# Editing a nanobody against a Bacillaceae minor capsid protein

The target was a minor capsid protein from Bacillaceae: MIQEFLKNKAKPVKPDLEWSVDYYTGLDRTGTVYYEGGRAAYQNDEAQTRRPEYMIFIRSSDFSEAEVTAHKLYKLFHMQTVDELVCVPELETCYRVYFIQAVSEPSRLGVSGDVMEYSLNLLITLKEEINDGGNTTN

The starting nanobody, numbered sequentially along its chain, was: ELQLVESGGGLVQAGGSLTVSCAASGFTFSDRSMHWSRQAPGKERELVATISYVGVTYYADTVKGRFTISRDNAKNTLYLQMNSLKPEDTAMYYCARMVFGNRPRLYWGQGTQVTVSG

Structure prediction before any mutation:
Amino acid sequence: MIQEFLKNKAKPVKPDLEWSVDYYTGLDRTGTVYYEGGRAAYQNDEAQTRRPEYMIFIRSSDFSEAEVTAHKLYKLFHMQTVDELVCVPELETCYRVYFIQAVSEPSRLGVSGDVMEYSLNLLITLKEEINDGGNTTN
Amino acid sequence: ELQLVESGGGLVQAGGSLTVSCAASGFTFSDRSMHWSRQAPGKERELVATISYVGVTYYADTVKGRFTISRDNAKNTLYLQMNSLKPEDTAMYYCARMVFGNRPRLYWGQGTQVTVSG
Repeated sequence: MIQEFLKNKAKPVKPDLEWSVDYYTGLDRTGTVYYEGGRAAYQNDEAQTRRPEYMIFIRSSDFSEAEVTAHKLYKLFHMQTVDELVCVPELETCYRVYFIQAVSEPSRLGVSGDVMEYSLNLLITLKEEINDGGNTTN
Repeated sequence: ELQLVESGGGLVQAGGSLTVSCAASGFTFSDRSMHWSRQAPGKERELVATISYVGVTYYADTVKGRFTISRDNAKNTLYLQMNSLKPEDTAMYYCARMVFGNRPRLYWGQGTQVTVSG
């Protein structure tokens, strides 16, 4: 899944956060990557290039940690040319990821239950690659 | 209008089984990860199970092996099959979906009560 791929790139920036995908816990010191929208499951009859949206959501009661982490992630992902294959066995398909960009700078959302929250919205430029069933991994 | 309507709750003896369901409307159900959560009296809300839009499942340790989350995209319906029920499973059960505005938030249905006696 693309959100898992994004989480794996994000985790080294602050590895001691608890990282997850698509899974809301409400806990302190977490980083979560959400698939925000778009039709990701069926693209084969349209223009091959898609730009689905993802959100990285950072929560920390250490307000400096939340801000610094969010901005480091912005620098990591904004305007990045990549060439990576991400396979989704459950869909029997692979995606070639070409480009990653932030929709904006990180948004400071404020404090919720003594925990500071930031969001970083990403736009991922990718293309479905035909993989004729020979892929048994990732 | 986004709606999540839970049903199928009731009173069940310990060791019994029950299936709760959630009818979804107002969005493209097949494109969304869906969740079951529960809240027992005097306790914090806890996530019970998640099913992704591609069918990948996650379970809380307290229910793993006993509960099964599933979805029927043709009927816009989410299910939770609960087996080997225990008194500590007594709670209000909520169907949930993540919604995105300025921040991610869980949108909850009204819930369905499951009570396990014995």

Every structure and outcome described here came from computational prediction, and none was confirmed by experiment.

Trial 1. The CDR1 edit Ser33 to Asn in the binder strengthened predicted binding to the target. The serine had only grazed the target's Asp22, whereas the asparagine rested against it and formed a hydrogen bond. Asparagine reaches farther than serine, and its amide can donate a hydrogen bond to a carboxylate, which probably explained the gain. The edit was carried forward.

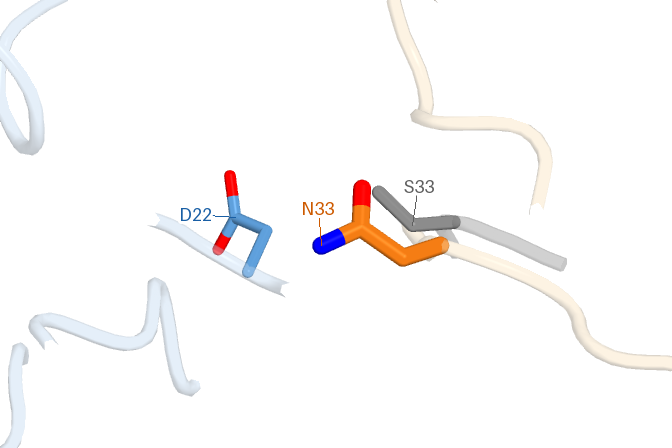
Ser33 to Asn beside the target's Asp22, with the old side chain in gray, the new one in orange and the target residue in blue. Throughout, dashed lines are the polar contacts of just the one model drawn; some don't hold up in repeat predictions, and the text doesn't count them.

Trial 2. Asn102 to Phe, in the binder's CDR3, was expected to weaken binding severely. The asparagine had lain against the target's Leu109 while its backbone formed a hydrogen bond with the target's Ser119. With phenylalanine, the binder could not be placed reliably on the target, so there were no new contacts to inspect. A hydrophobic ring can suit a leucine neighbor, but here it may have been too bulky for the loop to stay seated. Asn102 stayed.

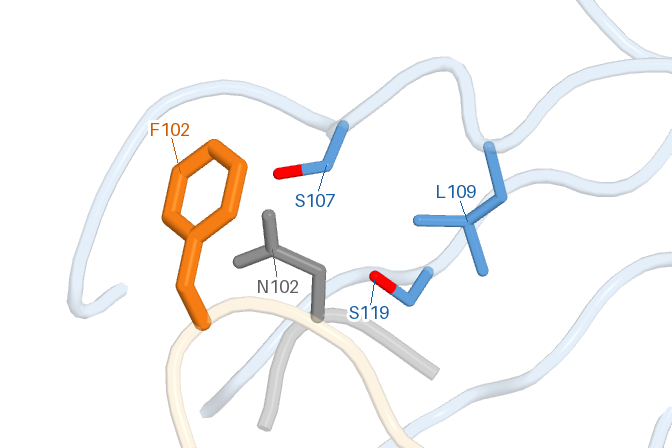
Asn102 to Phe, with the target's Ser107, Leu109 and Ser119.

Trial 3. The Leu106 to Phe variant, also in CDR3, was predicted to gain affinity for the target. The leucine had leaned on the target's Tyr24 in the starting design but had no consistent contact in the running best. The phenylalanine brushed Tyr24. A larger aromatic side chain may have reached the tyrosine ring more easily, although so light a contact was only a partial explanation. Phe106 joined Asn33 in the running best.

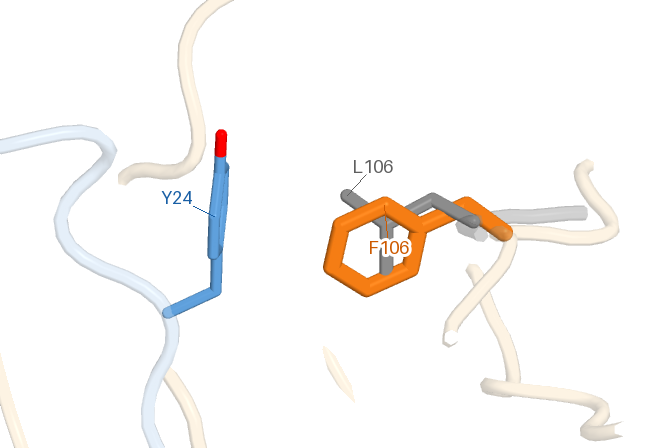
Leu106 to Phe, with the target's Tyr24.

Trial 4. For the Phe100 to Pro variant, computed affinity fell relative to the running best. This CDR3 phenylalanine had nestled against the target's Tyr34, Glu36 and Met55, and proline kept only a faint touch on Glu36. The binder's Gly101 gained a backbone hydrogen bond to that glutamate, but its Asn102 lost contact with the target's Leu109, and its Arg103 lost a salt bridge to the target's Glu117. Removing the ring and constraining the backbone apparently disturbed the neighboring residues too. The edit was dropped.

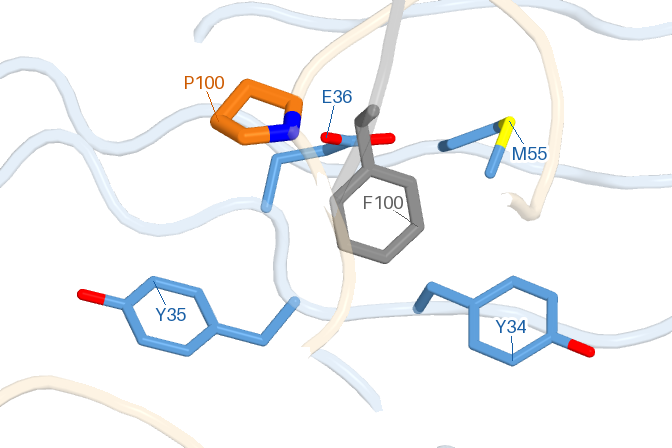
Phe100 to Pro, with the target's Tyr34, Tyr35, Glu36 and Met55.

Trial 5. Once Arg103 to Asn was made, the binder was predicted to grip the target far more loosely than the running best did. The arginine had done two jobs, packing against the target's Leu109 and pairing with its negatively charged Glu117. Asparagine is shorter and neutral, so it could not supply the salt bridge and probably lacked the reach for the packing. No trustworthy bound structure emerged, and Arg103 was retained.

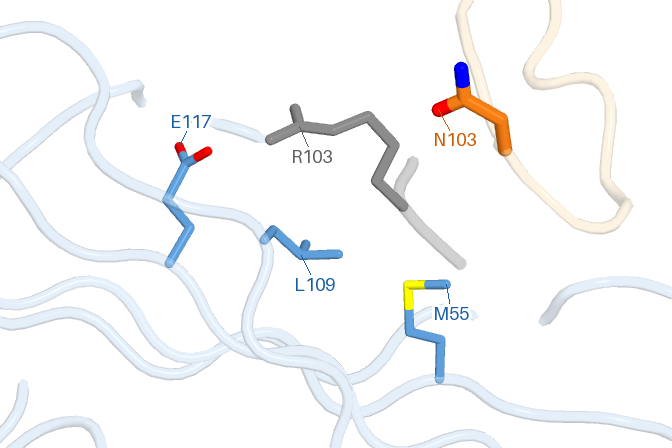
Arg103 to Asn, laid onto the earlier design's pose, with the target's Met55, Leu109 and Glu117.

Trial 6. The Met98 to Trp change in CDR3 badly hurt modelled binding. The methionine had sat against the target's Tyr34, while the tryptophan variant had no well-defined position on the target. Methionine is slender and can bend around an aromatic ring, so the likely problem was that a broad, rigid indole did not fit the same space. The running best was unchanged.

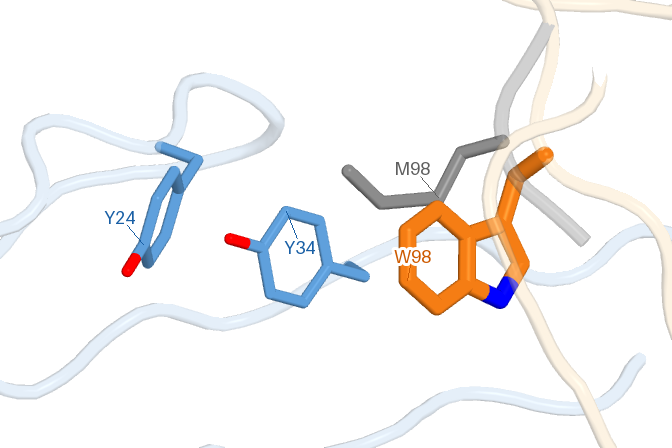
Met98 to Trp, laid onto the earlier design's pose, with the target's Tyr24 and Tyr34.

Trial 7. The CDR1 edit Thr28 to Val in the binder left predicted binding about as it was. Neither residue made a lasting contact with the target. Swapping a hydroxyl for a methyl preserves the branched shape, and away from the contact surface the change in polarity presumably mattered little. The edit was not kept.

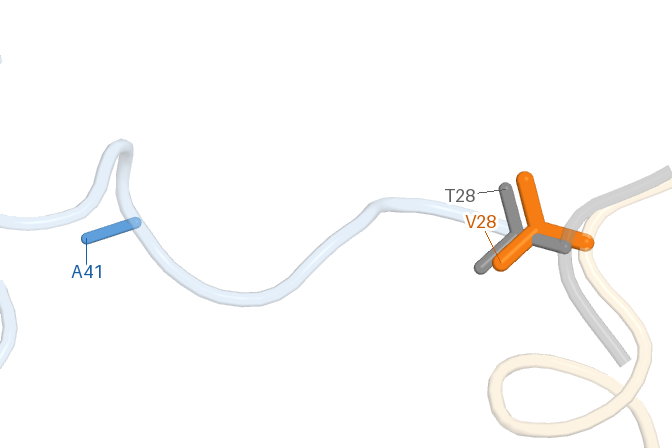
Thr28 to Val, with the target's Ala41.

Trial 8. Val54 to Gln, in the binder's CDR2, was expected to weaken binding greatly. The valine had packed against the target's Met1, Glu90 and Leu91. Glutamine held on to Met1 and Leu91 but lost Glu90, while the binder's Arg103 gained a hydrogen bond to the backbone of the target's Leu109. These modest shifts did not account for so large a drop, though a longer, polar side chain may have been poorly suited to two hydrophobic neighbors. The edit was discarded.

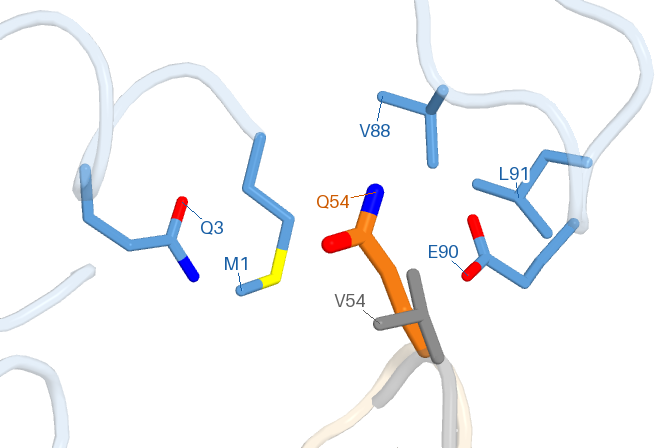
Val54 to Gln, with the target's Met1, Gln3, Val88, Glu90 and Leu91.

Trial 9. The Tyr59 to Ile variant was predicted to keep roughly the affinity of the running best. This CDR2 tyrosine had only skimmed the target's Tyr23, and isoleucine made no stable contact at all. The glancing touch seemed to have contributed little. With nothing gained, the running best kept Tyr59.

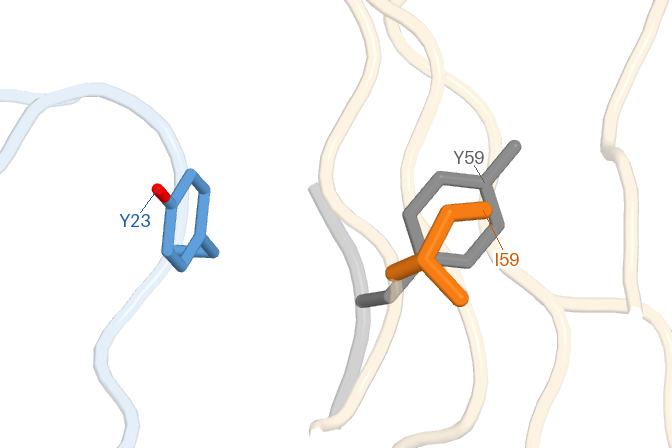
Tyr59 to Ile, with the target's Tyr23.

Trial 10. For the Pro104 to Leu variant, modelled affinity fell steeply relative to the running best. The CDR3 proline had fitted against a hydrophobic cluster formed by the target's Tyr34, Met55 and Phe57. Leucine is hydrophobic too, yet the variant yielded no dependable complex. Proline's compact ring and its restraint on the backbone may both have been needed to seat the loop there. Pro104 remained.

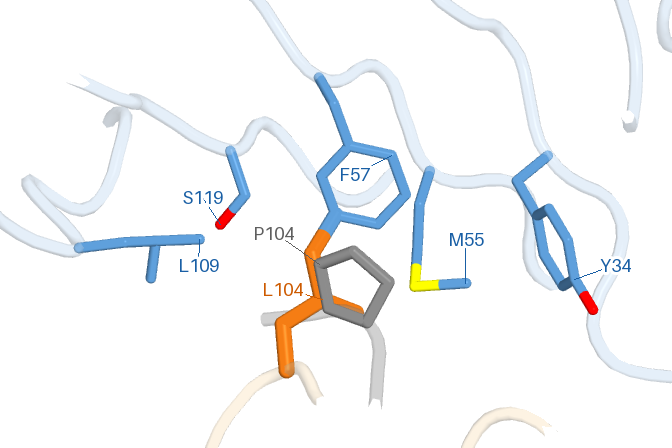
Pro104 to Leu, with the target's Tyr34, Met55, Phe57, Leu109 and Ser119.

Trial 11. With His35 to Arg in CDR1, the binder was expected to hold the target much more loosely than the running best did. The histidine had made only slight contact with the target's Asp22. Arginine can pair with aspartate, but this variant's placement on the target was uncertain. Losing so light a contact did not explain the result, and the long, charged side chain may instead have crowded the interface or the binder's own loops. The edit was set aside.

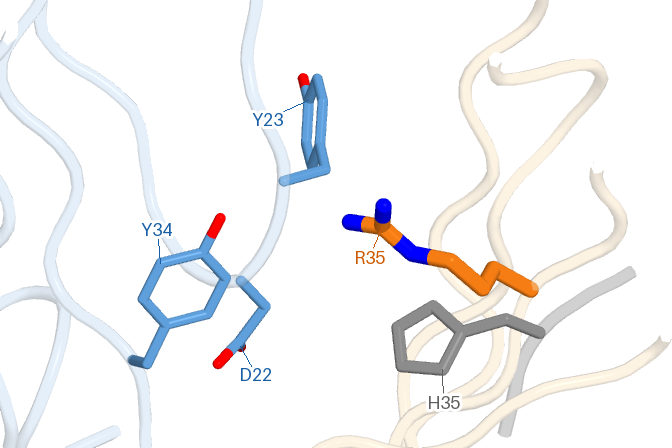
His35 to Arg, with the target's Asp22, Tyr23 and Tyr34.

Trial 12. The Phe100 to Trp change did heavy damage to predicted binding. Whereas phenylalanine had fitted against the target's Tyr34, Glu36 and Met55, tryptophan gave no convincing bound arrangement. Together with the proline edit in trial 4, this suggested that the site suited a ring of phenylalanine's size and shape, and that being aromatic was not enough. Phe100 stayed in place.

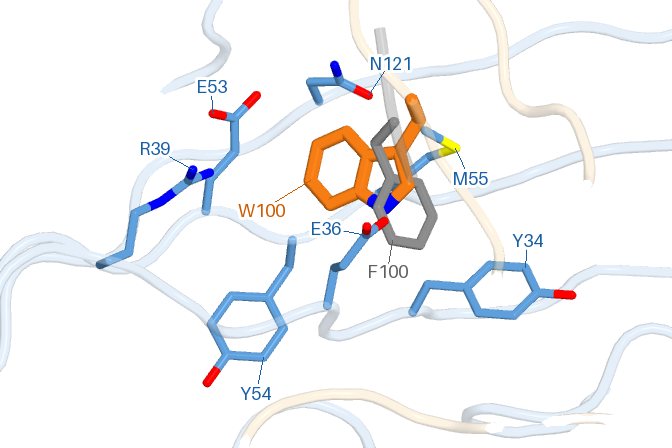
Phe100 to Trp, with target residues including Tyr34, Glu36, Met55 and Asn121.

Trial 13. The CDR3 edit Gly101 to Met in the binder weakened computed binding to the target. The glycine's backbone had formed a hydrogen bond with the target's Asn121. Methionine lost that bond and merely grazed the target's Met55 and Asn121, and the binder's Thr50 also lost its packing against the target's Tyr23. Glycine allows backbone shapes that other residues resist, which may have been what positioned the bond. The edit was not carried forward.

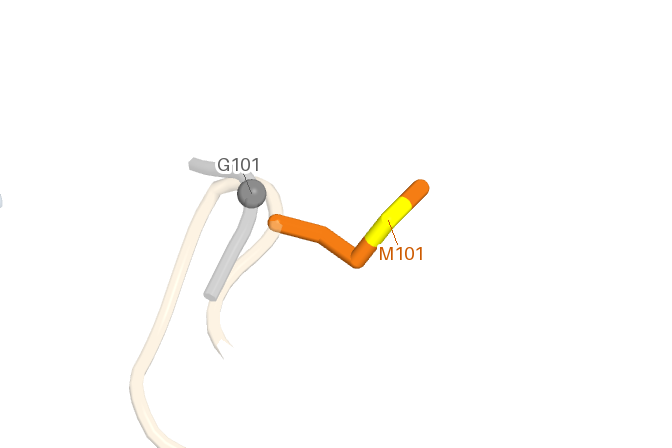
Gly101 to Met, with no target residue close enough to be drawn.

Trial 14. Arg103 to Pro was expected to weaken binding sharply. The edit removed the side chain that had met the target's Leu109 and Glu117, and the resulting complex was too uncertain to interpret. Proline might have distorted the loop, but asparagine had also fared very poorly here, so the simpler inference was that both lacked arginine's length and positive charge. The arginine was kept again.

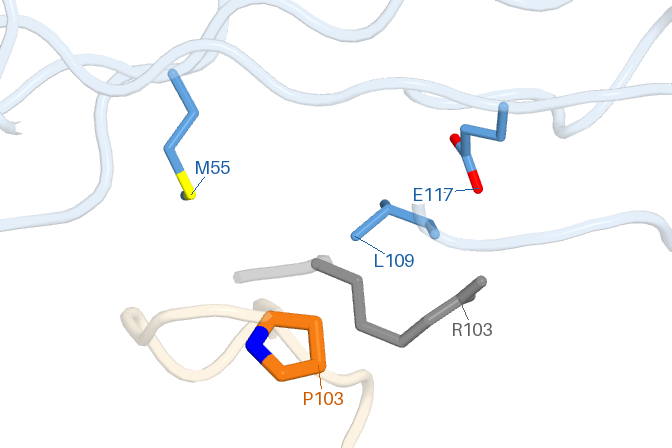
Arg103 to Pro, with the target's Met55, Leu109 and Glu117.

Trial 15. The Val54 to Ala variant was predicted to gain affinity over the running best. Alanine kept valine's contacts with the target's Met1 and Leu91 and gave up the one with Glu90. Elsewhere, the binder's Asp31 gained a hydrogen bond to the target's Tyr35 and settled against both that residue and the target's Ala40. Glutamine had also lost Glu90, with the opposite outcome, so that contact was unlikely to be decisive. A smaller nonpolar side chain may have let the neighboring CDR1 approach more closely. The edit was kept.

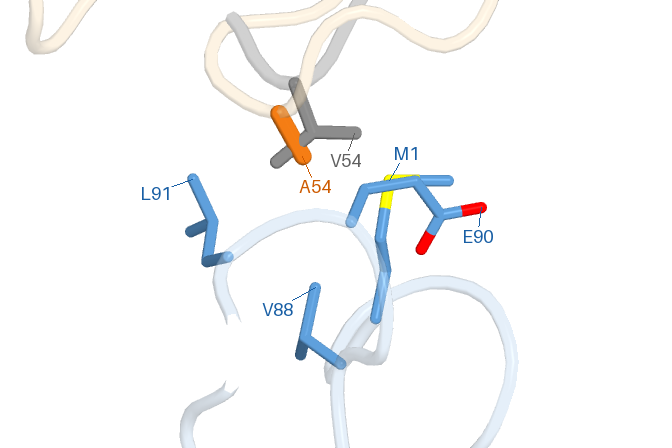
Val54 to Ala, with the target's Met1, Val88, Glu90 and Leu91.

The overall best design combined Ser33 to Asn, Val54 to Ala and Leu106 to Phe. It had a confidently modelled interface and was predicted to bind far better than the starting nanobody.

Its sequence was: ELQLVESGGGLVQAGGSLTVSCAASGFTFSDRNMHWSRQAPGKERELVATISYAGVTYYADTVKGRFTISRDNAKNTLYLQMNSLKPEDTAMYYCARMVFGNRPRFYWGQGTQVTVSG

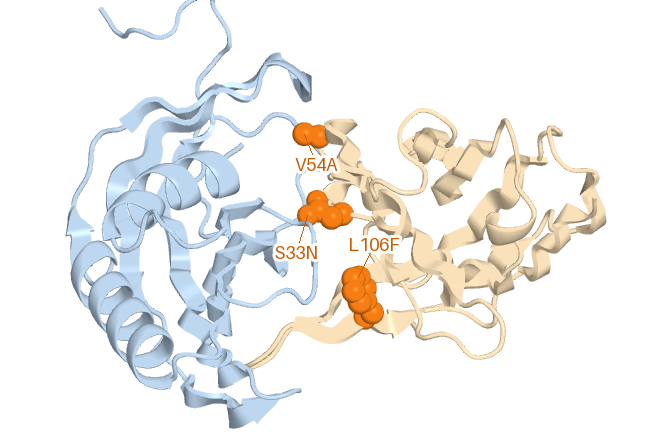
The whole final complex, with the target in pale blue, the binder in pale orange and the side chains that differ from the start as orange spheres.

The predictions favored a binder whose CDR3 closely matched the target's hydrophobic patch of Tyr34, Met55 and Phe57. That meant a flexible methionine at binder position 98, a phenylalanine at 100 and a compact proline at 104. The binder's Gly101 and Asn102 supplied backbone hydrogen bonds to the target's Asn121 and Ser119, and its long, positive Arg103 reached the target's Leu109 and Glu117.

Around that core, the predictions favored a hydrogen-bonding amide at binder position 33 for the target's Asp22, and a small nonpolar residue at 54 beside the target's Met1 and Leu91. They also favored an aromatic ring at 106, which rested against the target's Tyr24 in the final complex. The edits tried at binder positions 28 and 59 made little difference. On this computed evidence, the things to avoid were extra bulk at 98, 100, 101, 102 or 104, proline at 100, loss of the arginine at 103, a long charged residue at 35 and a longer polar one at 54.